Substitutions in a minibinder against a Streptomyces DUF952 protein

The target was a DUF952 domain-containing protein from Streptomyces.

Target sequence: MPEPTPTPDPSLTPTPDPTTPILHLTERVLWDEARARGVYEMSTRGRTLQEEGFVHCSTAAQLPATAATFYADLDDLVVLVIDPALLGVPVRYEAARPGGEEFPHVYGPIPVAAVVEARAWPQA

Starting binder sequence: SKLEKFFLSLKFQKIIDSYLKKGDIEGVEKWLKIFEEALEKYDFDYISKQSYATLKRKFEELKAQ

Folding the sequences together gives this model.
Amino acid sequence: MPEPTPTPDPSLTPTPDPTTPILHLTERVLWDEARARGVYEMSTRGRTLQEEGFVHCSTAAQLPATAATFYADLDDLVVLVIDPALLGVPVRYEAARPGGEEFPHVYGPIPVAAVVEARAWPQA
Amino acid sequence: SKLEKFFLSLKFQKIIDSYLKKGDIEGVEKWLKIFEEALEKYDFDYISKQSYATLKRKFEELKAQ
């Protein structure tokens, strides 16, 4: 097994680690619709990919805060585990302001084939 | 609550998107200022802040046409 990697370079234009999974929290009904079409085209709660310009995603560490902030009133949520190597569209780690917390943004539709696992949230 | 603020920001975003589709520079500017003032007064979530930045960029692109 590879040794832990050193602390990431703090450069202003971080390169995504192609082995790091990208997570996306969504409603089960939206995931079911995406599976029927072969592609996921939503973004943050209440916004489409087209409206936002990207699918807003999370690292594993960021996911609990996302759920608590945006989905506290909903049940039946699903975490999509996305292999970035299967996306075929750019991924950028971006913050709302310089120096802010960066989140993975997927700049295009997510093929269902790129979703390697869909887990219930919270995991039971 | 943060969820209530998120829904408020979503309403601002939809209004601004509507004016952007029309190419109505004055409408976009008005509602971006309203959204910006809300972001300055209250503690909005990170997604609302990111969406404001995106809409601001779209406004600047519209003005440059």

All structures and binding effects described here were predicted by computation, and none was measured in a laboratory.

The first candidate combined L3→R in the binder's first helix with Y46→V in its third, and it was a poorer predicted binder than the starting design, which served as the baseline. L3 had rested against target F70 and D73, and Y46 against target H56, F70 and F103. The candidate could not be placed confidently on the target. Lost hydrophobic contact around F70 was a plausible cause, but neither substitution could be singled out.

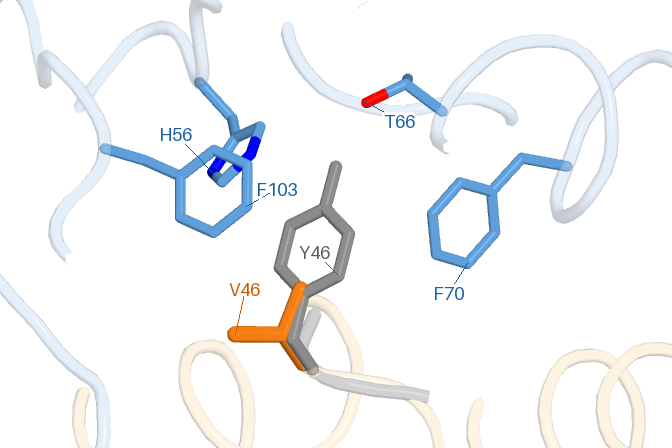
Y46→V beside target H56, T66, F70 and F103, with the old side chain in gray, the new one in orange and target residues in blue. Here and below, any dashes link polar atoms that lie close in one sampled model; a bond that most other predictions lack is treated as absent in the text.

D45→S, in the binder loop leading into the third helix, ranked lower than the baseline. The aspartate had touched target F70, and the serine version had no reliable pose. An aspartate just before a helix can stabilize its first turn, but so can serine, leaving the reason unclear.

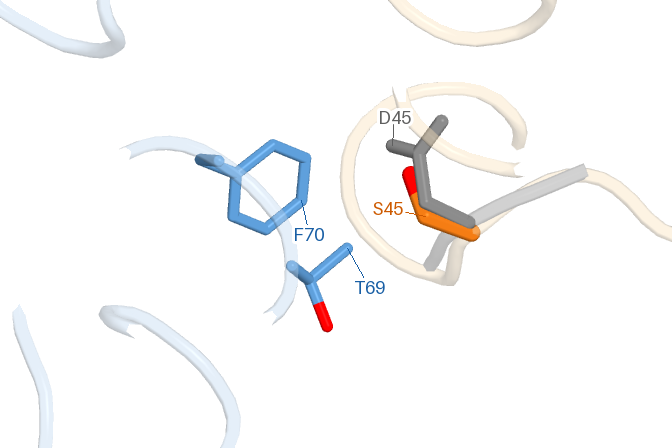
D45→S laid onto the earlier design's pose, near target T69 and F70.

With I47→R and Q50→N together in the third helix, predicted affinity fell. Binder I47 had nestled among target T44, H56 and F70, while binder Q50 had lain against target F54 and A96 and hydrogen-bonded to the A96 backbone. No dependable complex emerged. A long, charged arginine may have suited the isoleucine's site badly, or the shorter asparagine may have fallen short of its partners.

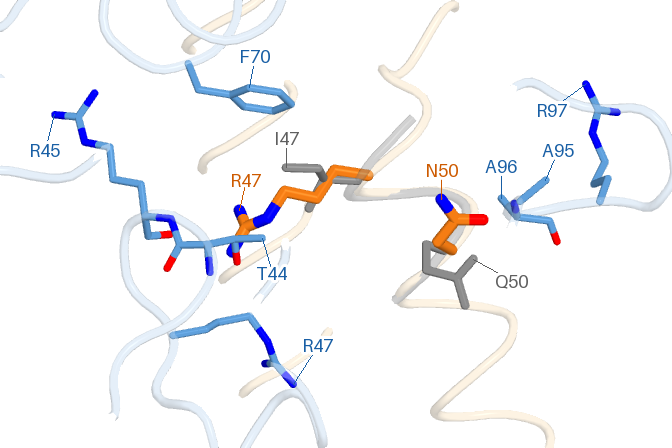
I47→R and Q50→N overlaid on the earlier pose, with target T44, R45, R47, F70, A96 and R97.

L10→A, in the first helix, was predicted to impair binding. The leucine had covered G46 and R47 in a target loop. The alanine version's placement was uncertain, but a methyl group would probably have left much of that surface uncovered.

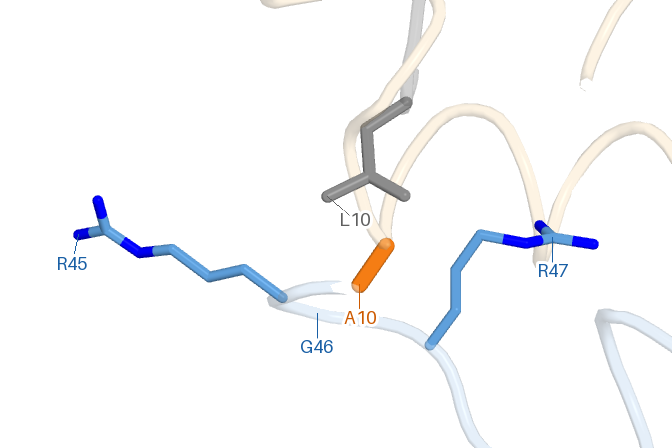
L10→A set on the earlier pose, next to target R45, G46 and R47.

The next candidate paired Y46→H with K49→Y in the third helix and was a better predicted binder. H46 kept the contacts with target F70 and F103 but gave up target H56. Binder K49 had held a positive charge near target R97, whereas Y49 lay against that arginine. Trading repulsion for an aromatic surface could explain the gain, although the two substitutions were not tested separately. Contacts around target R47 also shifted: binder F6 and I47 now touched it and S9 hydrogen-bonded to it, while Q13 and D17 let go. This candidate became the baseline.

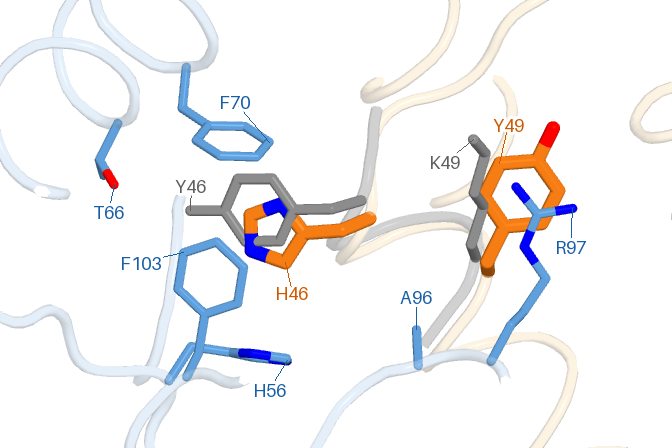
Y46→H and K49→Y among target H56, F70, A96, R97 and F103.

Making F6→L and L10→Q together in the first helix sent predicted affinity down sharply. In the baseline, F6 had reached target T44, R45, R47 and F70, and L10 had met target G46 and R47. The candidate lacked a trustworthy pose. Removing an aromatic ring and making its neighbour one turn along polar probably eroded the helix's hydrophobic face, with each change's share unknown.

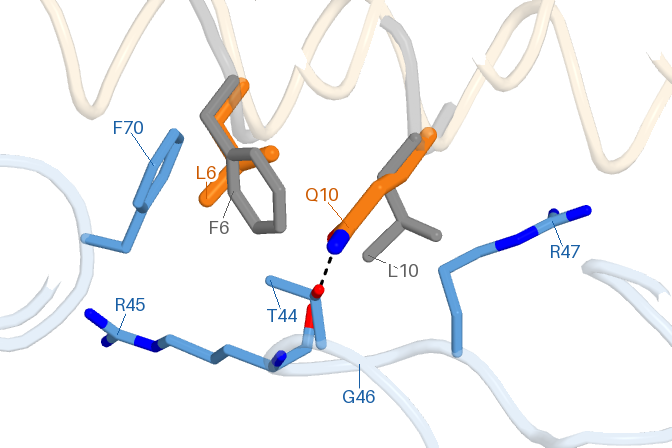
F6→L and L10→Q with target T44, R45, G46, R47 and F70.

The binder's I47→L, which only moved a branch in the side chain, ranked lower. Leucine still met target T44, H56 and F70 but no longer target R47. Nearby, binder H46 gained a hydrogen bond to target H56, and binder Q50 lost contact with that histidine. Because leucine and isoleucine are similarly hydrophobic, the result suggested that shape mattered here.

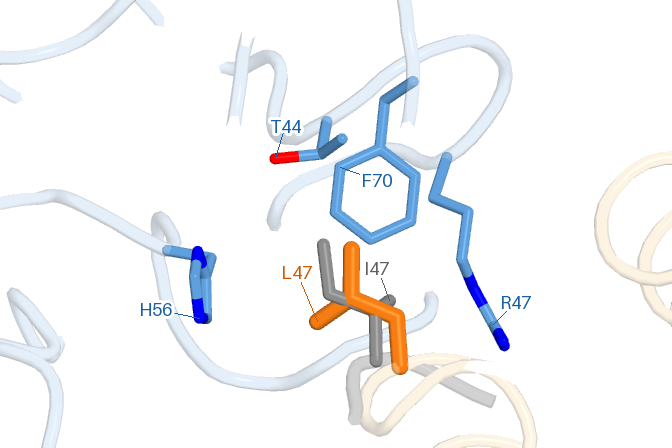
I47→L amid target T44, R47, H56 and F70.

L3→V, near the start of the first helix, gave a poorer predicted binder. Where leucine had leaned on target F70 and D73, valine only grazed them, along with target R45 and T69. A restored hydrogen bond from binder Q13 to target R47 did not make up the difference. Taken with the earlier arginine candidate, this was consistent with a need for both nonpolar character and reach.

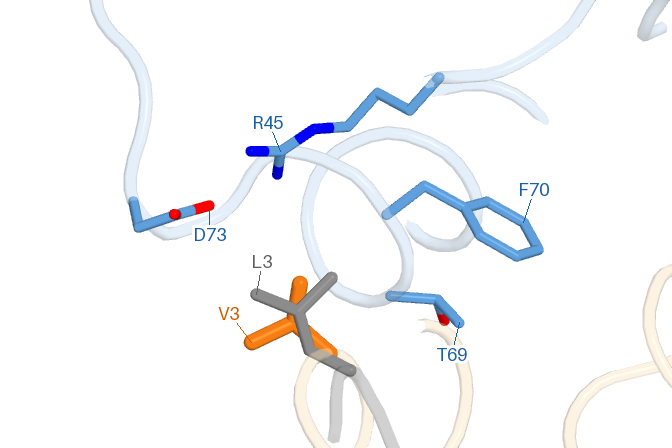
L3→V near target R45, T69, F70 and D73.

Predicted affinity rose with Q50→D in the binder's third helix. Aspartate retained the glutamine's contacts with target F54, H56 and A96 and added a hydrogen bond to target H105. A compact carboxylate is a good acceptor for a histidine's hydrogen bond, which may have been the advantage. Elsewhere, binder K2 met target T69, and binder Q13 re-engaged target R47 as F6, S9 and I47 released it. D50 was carried forward in the new baseline.

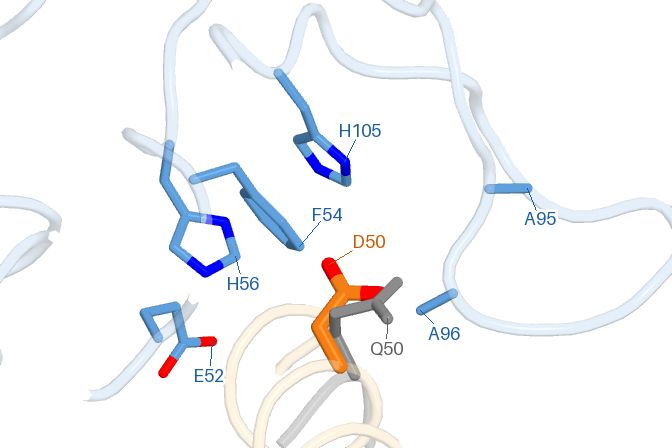
Q50→D with target E52, F54, H56, A95, A96 and H105.

At the same position, D50→P ranked far lower. The aspartate had bonded to target H105 and sat against F54, H56 and A96, but the proline version found no convincing placement. Proline has neither a carboxylate nor a backbone amide hydrogen, so it could have both removed the polar contact and distorted the helix.

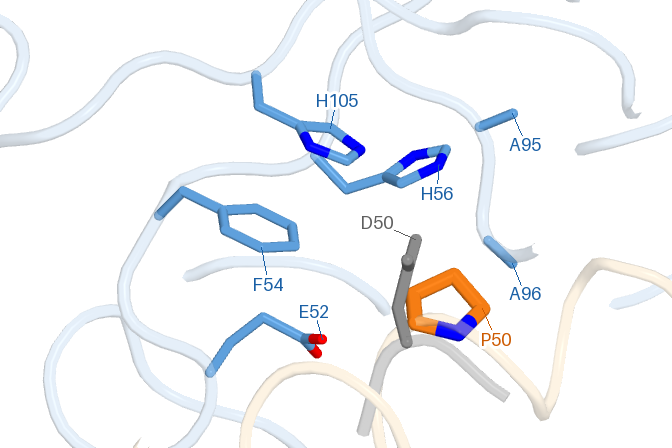
D50→P beside target F54, H56, A96 and H105.

L55→P, farther along the third helix, was predicted to impair binding severely. The leucine had only brushed target R47, so lost contact could hardly account for the result, and the candidate's pose was unresolved. More likely, proline disrupted the helix that presented the binder's other interface residues.

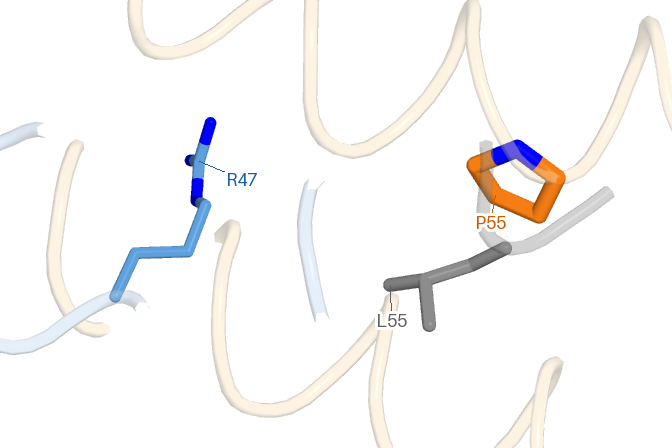
L55→P and target R47.

F6→R in the first helix made a much poorer predicted binder. Phenylalanine had lain against both target R45 and F70, whereas arginine kept only F70. Binder K2 also lost target T69, and binder L3 lost target F70. An aromatic ring can lie flat against an arginine, while a second positive charge may have been repelled by R45, loosening this end of the helix.

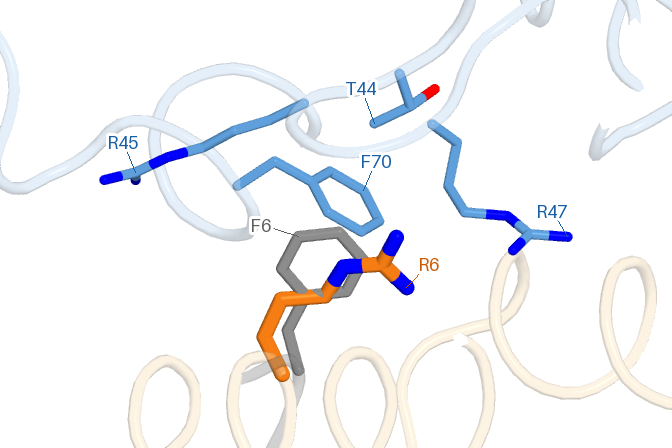
F6→R among target T44, R45, R47 and F70.

In the binder's loop, D45→Y caused a large fall in predicted affinity. The aspartate had adjoined target F70, and the tyrosine's contacts could not be read with confidence. Since both small serine and bulky tyrosine fared worse, the loop may have depended on aspartate's particular charge or geometry.

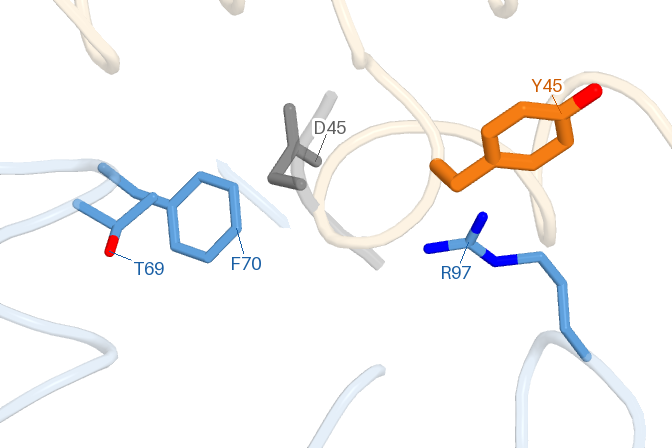
D45→Y superimposed on the earlier pose, with target T69, F70 and R97.

The candidate carrying Y49→D in the third helix ranked below the baseline. Aspartate still touched target R97 and formed a salt bridge with it, and binder S51 gained a backbone hydrogen bond to target E52. These contacts did not explain the decline. Possibly the tyrosine's broad ring was worth more than a charge pair competing with water.

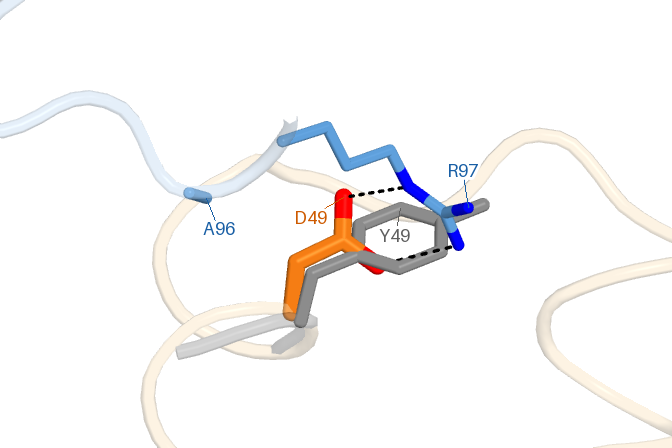
Y49→D next to target A96 and R97.

The binder's D50→Y was predicted to impair binding greatly. Tyrosine kept target F54, H56 and A96 and spread to E94 and A95, but touched target H105 without the aspartate's hydrogen bond. The salt bridge from binder D17 to target R47 and the hydrogen bond from binder T54 to the target E52 backbone, both present in the baseline, disappeared. Although binder F6, S9 and K14 gained contacts, the large ring seemed to have pushed the binder into a less favorable fit.

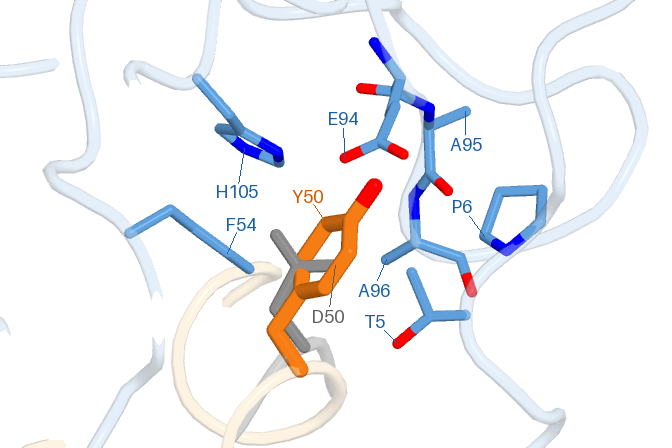
D50→Y with target F54, E94, A95, A96 and H105.

T54→V, in the third helix, was predicted to improve binding. Threonine had touched target E52 and hydrogen-bonded to its backbone; the similarly shaped valine kept the contact without the bond. Binder K58 also came near the like charge of target R47. Neither change obviously explained the gain, though a methyl group may have been cheaper to remove from water than a hydroxyl. V54 joined the baseline.

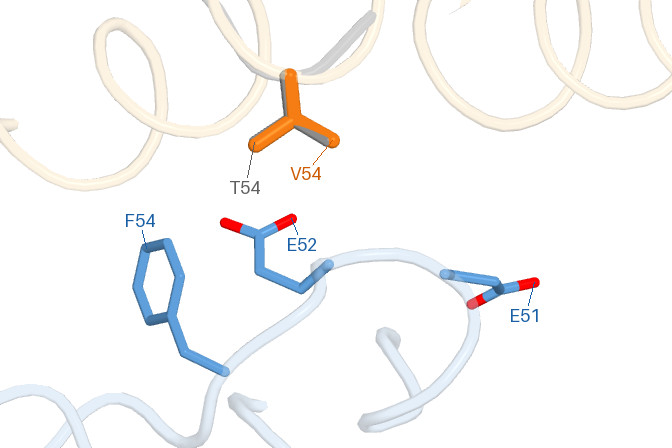
T54→V beside target E51, E52 and F54.

With S51→L in the same helix, the design ranked far lower. Serine had hydrogen-bonded to target E52, whereas leucine lay against target R47. Binder F6 also gained contact with R47, but binder D17 lost its salt bridge there, L10 left target G46, and V54 left target E52. The extra bulk apparently disturbed the seating of both contacting helices.

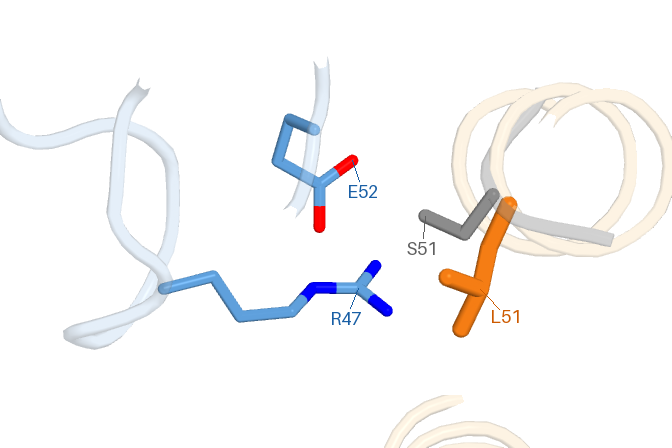
S51→L with target R47 and E52.

The best design overall carried Y46→H, K49→Y, Q50→D and T54→V. It was a far better predicted binder than the start, with a confidently modelled interface.

Final binder sequence: SKLEKFFLSLKFQKIIDSYLKKGDIEGVEKWLKIFEEALEKYDFDHISYDSYAVLKRKFEELKAQ

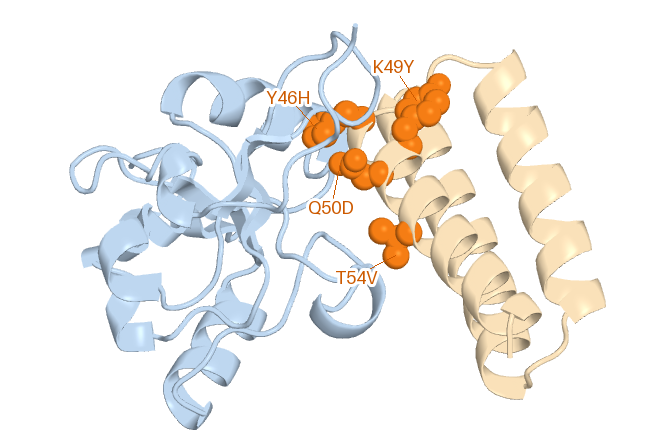
The whole final complex, with the target in pale blue, the binder in pale orange and side chains that differ from the start as orange spheres.

Against this target, the predictions favored a hydrophobic face on the binder's first helix, with leucine at 3, phenylalanine at 6 and leucine at 10 covering target F70 and the loop from R45 to R47. Binder F7, Q13, K14 and D17 extended that surface, the last two through salt bridges to target E51 and R47 respectively, but none was varied.

In the binder's loop and third helix, they favored aspartate at 45 and isoleucine at 47 beside target F70, together with the jointly introduced histidine at 46 and tyrosine at 49, the latter against target R97. Position 50 did best with compact aspartate, although its hydrogen bond to target H105 was absent from the final model. Facing target E52, small polar serine was preferred at 51 and valine at 54. The predictions disfavored shortening the hydrophobic anchors or giving them a charge, adding bulk at 45, 50 or 51, and placing proline in the third helix. Extra contacts, even a salt bridge, did not reliably raise predicted affinity.